The target is an HPt domain-containing protein from a Candidatus Competibacteraceae bacterium.

Target sequence: MMKPSEVLNVSQALAAAGDDLMIAEDLLKRFLVILTTAHVDLETARTLSDEEELRYRVHRLCSGGLYLGFEQVGMAARILETHLKNSASPGEIAIAWTELNEAIQAVLEVGEDGLLAQLRDEY

Starting minibinder sequence: SLSIKERAREIIAETERRLAAARPSSDDEEARARRISSIIRRLEAAIRDDDEDAIFVKFDYLKNL

Co-folded model of the target and the binder:
Amino acid sequence: MMKPSEVLNVSQALAAAGDDLMIAEDLLKRFLVILTTAHVDLETARTLSDEEELRYRVHRLCSGGLYLGFEQVGMAARILETHLKNSASPGEIAIAWTELNEAIQAVLEVGEDGLLAQLRDEY
Amino acid sequence: SLSIKERAREIIAETERRLAAARPSSDDEEARARRISSIIRRLEAAIRDDDEDAIFVKFDYLKNL
Repeated sequence: MMKPSEVLNVSQALAAAGDDLMIAEDLLKRFLVILTTAHVDLETARTLSDEEELRYRVHRLCSGGLYLGFEQVGMAARILETHLKNSASPGEIAIAWTELNEAIQAVLEVGEDGLLAQLRDEY
Repeated sequence: SLSIKERAREIIAETERRLAAARPSSDDEEARARRISSIIRRLEAAIRDDDEDAIFVKFDYLKNL
């Protein structure tokens, strides 16, 4: 089980924003909107068999997560993206899918106020 | 079929046009304009560095202003 301090690499989040707290907060808030709807958006793309949309949304989670310091989200999204590109087995995709959703939920359980507090405490 | 770098250059040009046309009337509006300008400069640097993750994140920020 991830601790609240393990879901965000605060130093990286600040560095991504050029050490500007307001920019870091804006980037964080925008990414949280993406995470809030991610499960529904990914499931919708999968149900519609829209492979281009699914890969786009997984790539967005990968790039945003890795760059903004949500390392577990970014790494789990990278694994899922790789499996989708390589046509991995349904079992491999299901495991990666579950791990990505768990990483996202860990971030959402800390929530916006908790994450903003972490940024402000280290700034 | 524009690459992410080409799309990023287009959003930079569009955003710069909007900033040039803007007439901030408060400290908050001026601070917002400075933040947007800072993001533009960082996106330009990400393009120069071919840092795809940074390009995507900053492009998405500007796209959704």

All the structures and effects on binding described here are computed predictions, not measurements.

The first design carries p.Lys58Tyr in the binder's third helix, and it is predicted to bind better than the starting sequence. The lysine hydrogen-bonds to the target's Ala16 backbone and to its Tyr67. Tyrosine keeps both bonds and also rests against target Leu27 and Tyr67, so the gain probably comes from covering nonpolar surface without giving up a polar partner. This design becomes the reference, the best so far, on which further swaps are made.

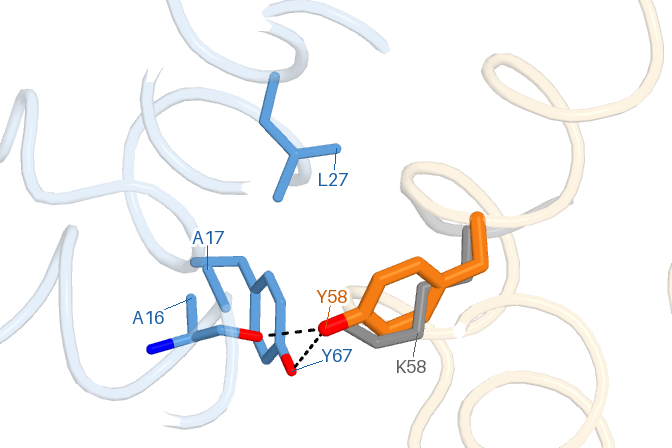
The p.Lys58Tyr swap, with the old side chain in gray, the new one in orange, and target Ala16, Ala17, Leu27 and Tyr67 in blue. The close-ups each come from a single predicted structure, whose polar contacts are dashed; only those that persist from model to model count as bonds in the text.

Next come p.Glu52Asp and p.Asp53His together, and the predicted effect is strongly positive. At binder position 52, the shorter acid preserves the hydrogen bond to target His59. At 53, histidine retains the bond to target Ser63 but leans on Leu66, where the aspartate leaned on Tyr67. A backbone hydrogen bond from binder Tyr61 to target Arg30 disappears. A less flexible acid or a better-fitting ring could each help, but their contributions cannot be separated. Both swaps enter the reference.

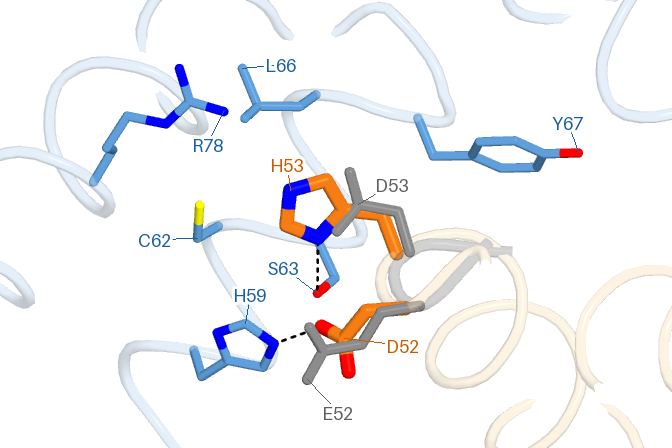
The p.Glu52Asp and p.Asp53His swaps beside target His59, Ser63, Leu66 and Tyr67.

With p.Tyr61Met, further along the same helix, the design is predicted to bind much worse. The tyrosine lies against target Asp26, Leu27 and Arg30 and hydrogen-bonds to Asp26. Methionine reaches the same residues but cannot make that bond, and binder Val57 also loses touch with target Leu68. Greasy bulk alone seems a poor substitute for a rigid ring with a hydroxyl at its tip.

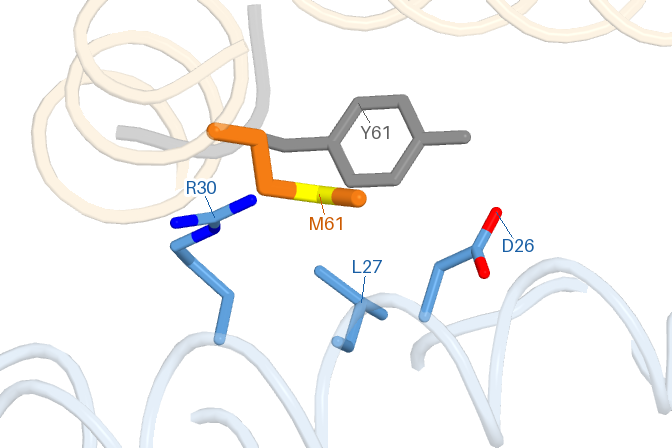
The p.Tyr61Met swap among target Asp26, Leu27 and Arg30.

Trying p.Tyr61Asp at that position has a strongly negative predicted effect. The variant cannot be placed on the target with confidence, so its contacts cannot be read. Plausibly, removing the ring and bringing a negative charge near target Asp26 both do harm. The reference keeps Tyr61.

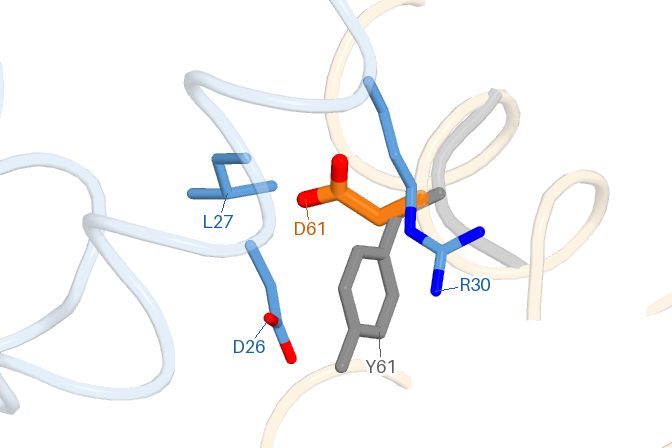
The p.Tyr61Asp variant laid onto the reference pose, with target Asp26, Leu27 and Arg30.

A design combining p.Ser38Thr in the second helix with p.Phe56Trp in the third is predicted to bind better. The serine only grazes target Ile23, whereas threonine, with its extra methyl group, settles against it. Tryptophan occupies the same site as the phenylalanine, formed by target Tyr56, His59, Arg60 and Ser63, but offers a broader face. Binder Arg42 also picks up a hydrogen bond to the target's Ala17 backbone. Either swap could be improving the fit, and both are carried forward.

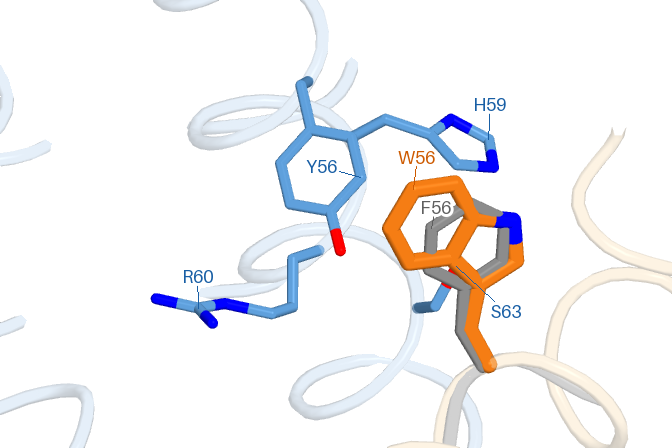
The p.Phe56Trp swap against target Tyr56, His59, Arg60 and Ser63.

For p.Trp56Gln, the predicted effect is negative. Glutamine touches the same target residues as the tryptophan and even adds a hydrogen bond to target Tyr56, although binder Arg42 loses its bond to target Ala17 and binder Asn64 its packing against target Arg30. The likely lesson is that a broad ring is worth more here than an extra polar contact.

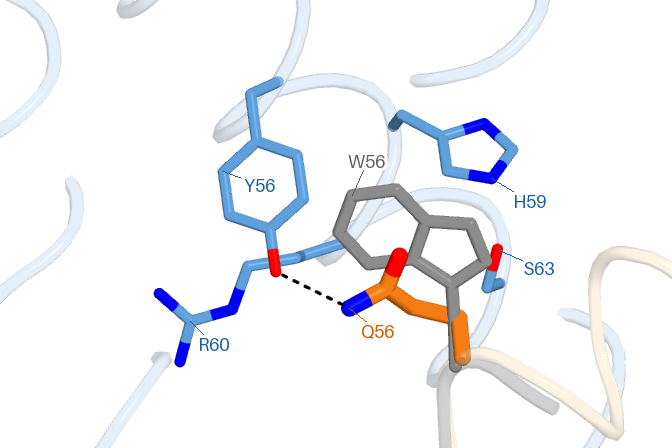
The p.Trp56Gln swap with target Tyr56, His59, Arg60 and Ser63.

Putting an acid there, with p.Trp56Glu, gives a design that is predicted to bind worse. Glutamate holds on to target His59 and Ser63 but lets go of Tyr56 and Arg60. One might expect a salt bridge with that arginine, yet none forms. This fits a site that favors aromatic surface, and Trp56 stays in the reference.

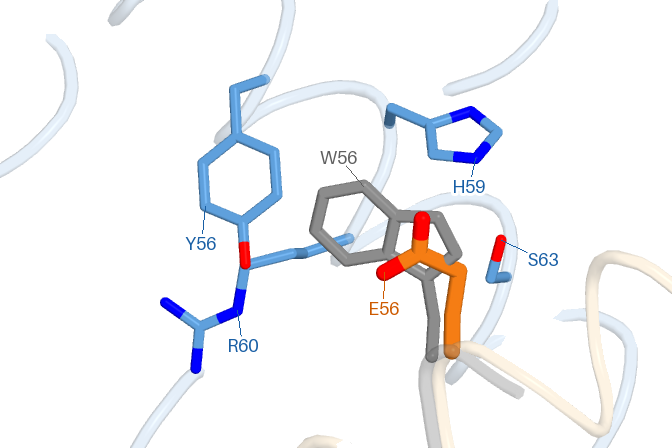
The p.Trp56Glu swap near target Tyr56, His59, Arg60 and Ser63.

The pair p.Asp52Leu and p.His53Ser is predicted to bind much worse. Leucine cannot hydrogen-bond to target His59 and finds no lasting contact in its place. Serine still touches target Ser63, but without the histidine's hydrogen bond or its reach to Leu66. Farther away, the salt bridge between binder Arg35 and target Asp26 is lost. The start of the third helix appears to help seat the whole binder, though this design cannot apportion the loss between the swaps.

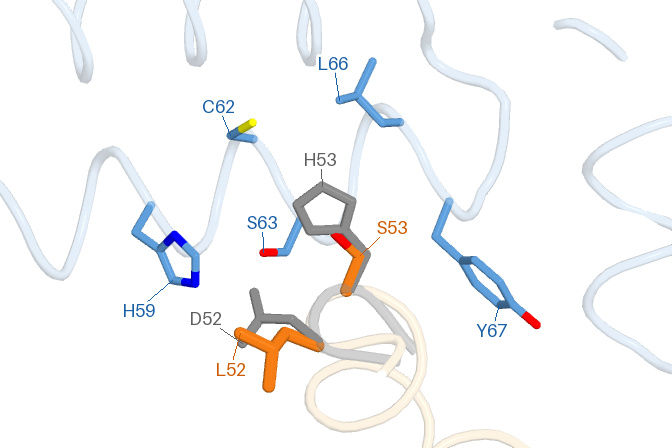
The p.Asp52Leu and p.His53Ser swaps beside target His59, Ser63, Leu66 and Tyr67.

Near the binder's C terminus, p.Asn64Tyr leaves predicted binding essentially unchanged. Both side chains lie against target Arg30, and the hydrogen bond to that arginine comes from the binder's backbone, which either residue can supply. The larger ring finds no new partner, and the swap is not kept.

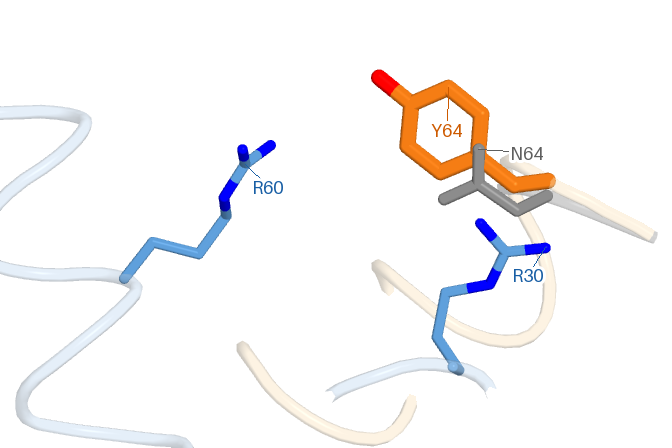
The p.Asn64Tyr swap near target Arg30 and Arg60.

In the loop before the third helix, p.Asp51Glu has a positive predicted effect. Neither acid makes a persistent contact with the target. The visible difference lies elsewhere, as binder Arg42 moves its hydrogen bonding from the target's Ala17 backbone to that of Ala15 and Ala16. The same shift appears in some designs that fare worse, so the contacts do not explain the gain. Glu51 joins the reference.

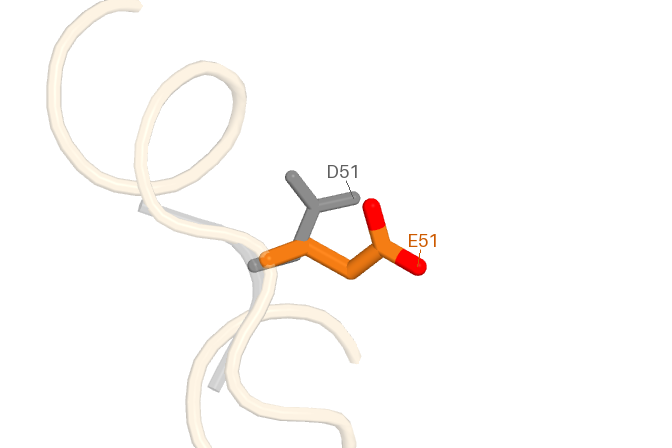
The p.Asp51Glu swap, with no target residue close enough to be drawn.

When p.Trp56Gln is combined with p.Tyr58Ile, the design is predicted to bind much worse. In the current reference, Trp56 hydrogen-bonds to target His59 as well as filling its site, while this glutamine touches only Ser63. Isoleucine stays against target Tyr67 but gives up the tyrosine's hydrogen bonds and its contact with Leu27. The binder's Arg35 salt bridge to target Asp26 and its Asp52 bond to target His59 also go. Glutamine alone cost less in an earlier background, which suggests that losing Tyr58 adds to the damage.

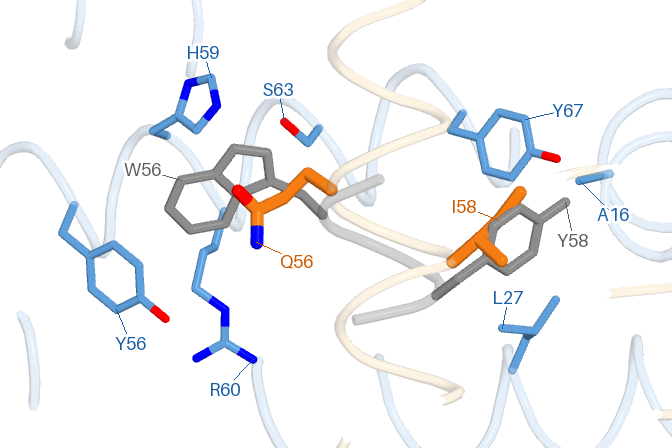
The p.Trp56Gln and p.Tyr58Ile swaps with target Ala16, Leu27, Tyr56, His59, Arg60, Ser63 and Tyr67.

With p.Asn64His, the predicted effect is neutral. The asparagine now packs against target Arg30 and hydrogen-bonds to it, whereas histidine only brushes Arg30 and Arg60. Since neither this loss nor the earlier tyrosine makes a clear difference, the side chain at binder position 64 seems to contribute little. The reference is unchanged.

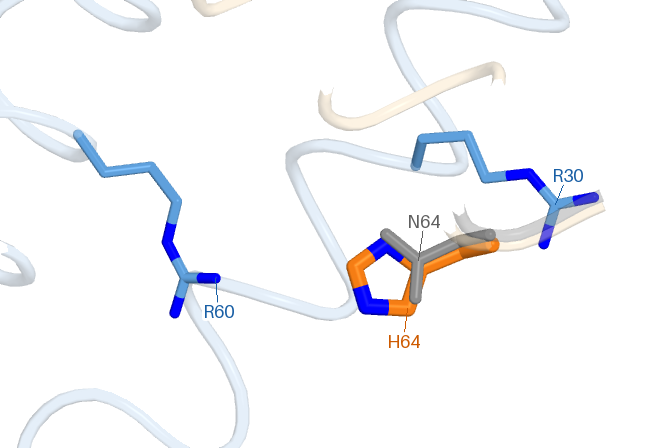
The p.Asn64His swap beside target Arg30 and Arg60.

The single swap p.Asp52Ala is predicted to bind much worse. Alanine loses the hydrogen bond to target His59 and has no stable contact of its own, and binder Asp60 also loses its salt bridge to target Arg30. Together with the leucine-containing design, this points to a need for a polar partner for His59. An aspartate at the start of a helix can also stabilize the helix itself, which may be part of its value.

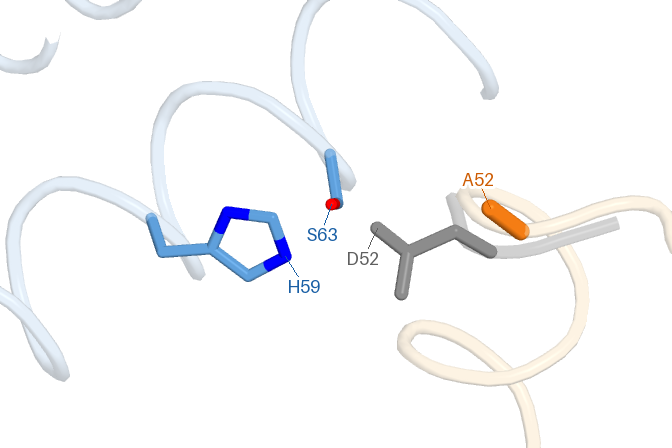
The p.Asp52Ala swap next to target His59 and Ser63.

Introducing p.Asp60Trp has a negative predicted effect. The binder's aspartate forms salt bridges with target Arg30 and Arg60. Tryptophan lies against target Tyr56 and Arg60 instead, but cannot balance the arginines' charge, and binder Arg42 loses its bonds to the target backbone. Added surface apparently does not repay the lost charge pairing, so Asp60 remains.

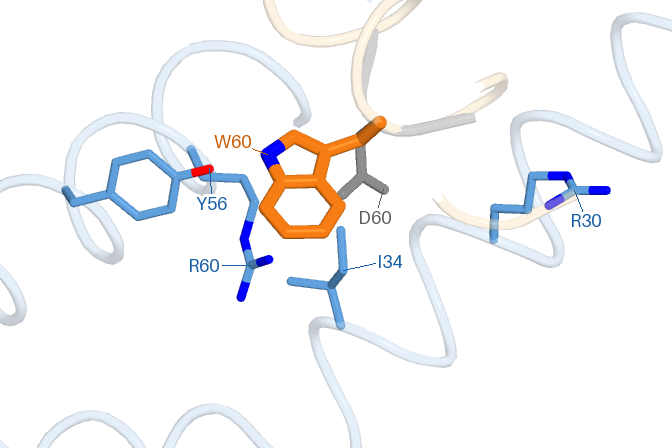
The p.Asp60Trp swap among target Arg30, Ile34, Tyr56 and Arg60.

A design with p.Ile39Phe in the second helix and p.His53Gln in the third is predicted to bind much worse. Phenylalanine keeps the isoleucine's contact with target Ile23 and extends to Leu27. Glutamine loses the histidine's hydrogen bond to target Ser63 and trades Leu66 for Tyr67, while binder Asp60 gives up its salt bridge to target Arg30. The lost bonds are a plausible cause, but crowding by the phenylalanine could also contribute. Neither swap is kept.

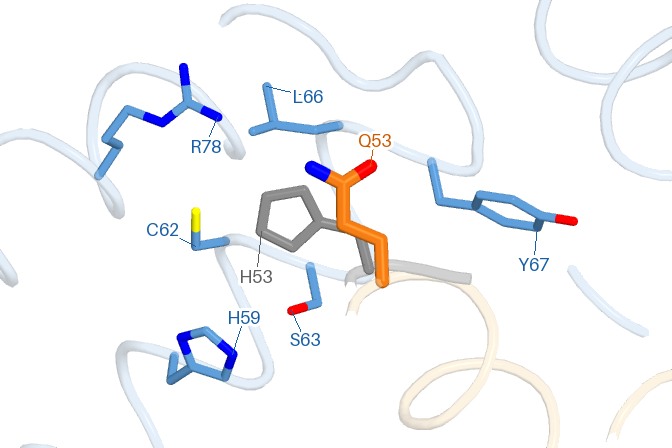
The p.His53Gln swap with target His59, Ser63, Leu66 and Tyr67.

In the binder's first helix, p.Arg7Pro makes no appreciable difference to predicted binding. The arginine has only a glancing contact with target Tyr56, and proline has no consistent one, so little is at stake at the interface. Proline tends to disrupt helices, however, and this result says little about the stability of the fold. The reference keeps Arg7.

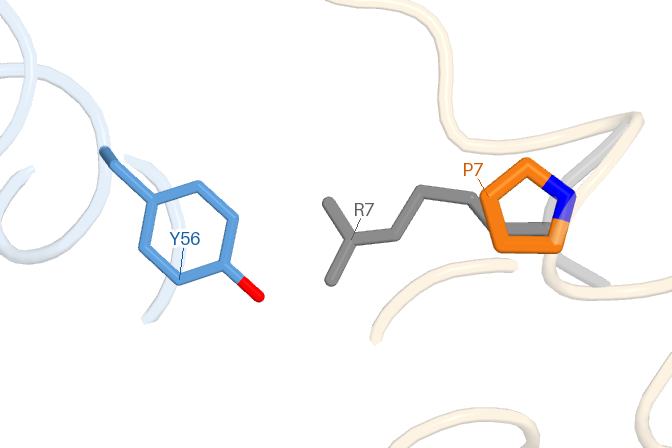
The p.Arg7Pro swap near target Tyr56.

The best design overall is the reference that carries p.Ser38Thr, p.Asp51Glu, p.Glu52Asp, p.Asp53His, p.Phe56Trp and p.Lys58Tyr. It is predicted to bind much better than the starting sequence, and its interface is modelled with confidence.

Final sequence: SLSIKERAREIIAETERRLAAARPSSDDEEARARRISTIIRRLEAAIRDDEDHAIWVYFDYLKNL

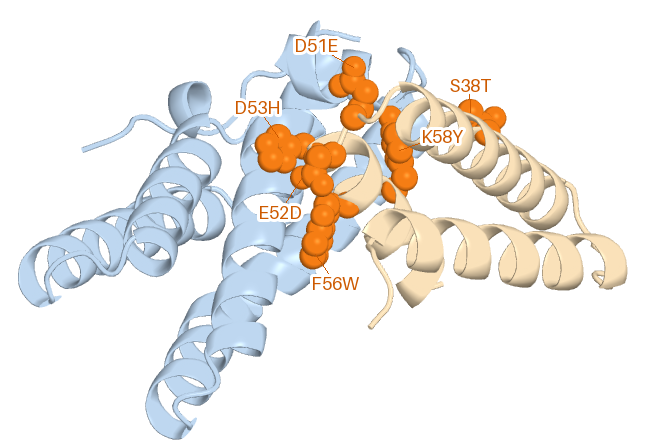
The whole final complex, with the target in pale blue, the binder in pale orange, and the side chains that differ from the start as orange spheres.

For this target, the predictions favor a binder whose third helix presents aromatic side chains that both pack and hydrogen-bond. Binder position 56 suits tryptophan, against target Tyr56, His59, Arg60 and Ser63. Position 58 suits tyrosine, reaching the target's Ala16 backbone, Leu27 and Tyr67, and position 61 suits tyrosine bonded to target Asp26. They also favor acids at binder position 52, facing target His59, and at 60, paired with target Arg30 and Arg60. Histidine at binder position 53, against target Ser63 and Leu66, belongs to the best design, though it is never varied alone.

Binder Ala54 and Val57 add nonpolar contact around target Tyr67. From the second helix, Thr38 and Ile39 cover target Ile23, Arg35 pairs with target Asp26, and Arg42 bonds to the target backbone, although none of these is tested singly. Glutamate is preferred at binder position 51 for no evident reason, while positions 7 and 64 tolerate the swaps tried. The predictions argue against replacing the binder's rings at 56 and 61 with flexible or acidic side chains, and against trading its acids at 52 and 60 for nonpolar ones.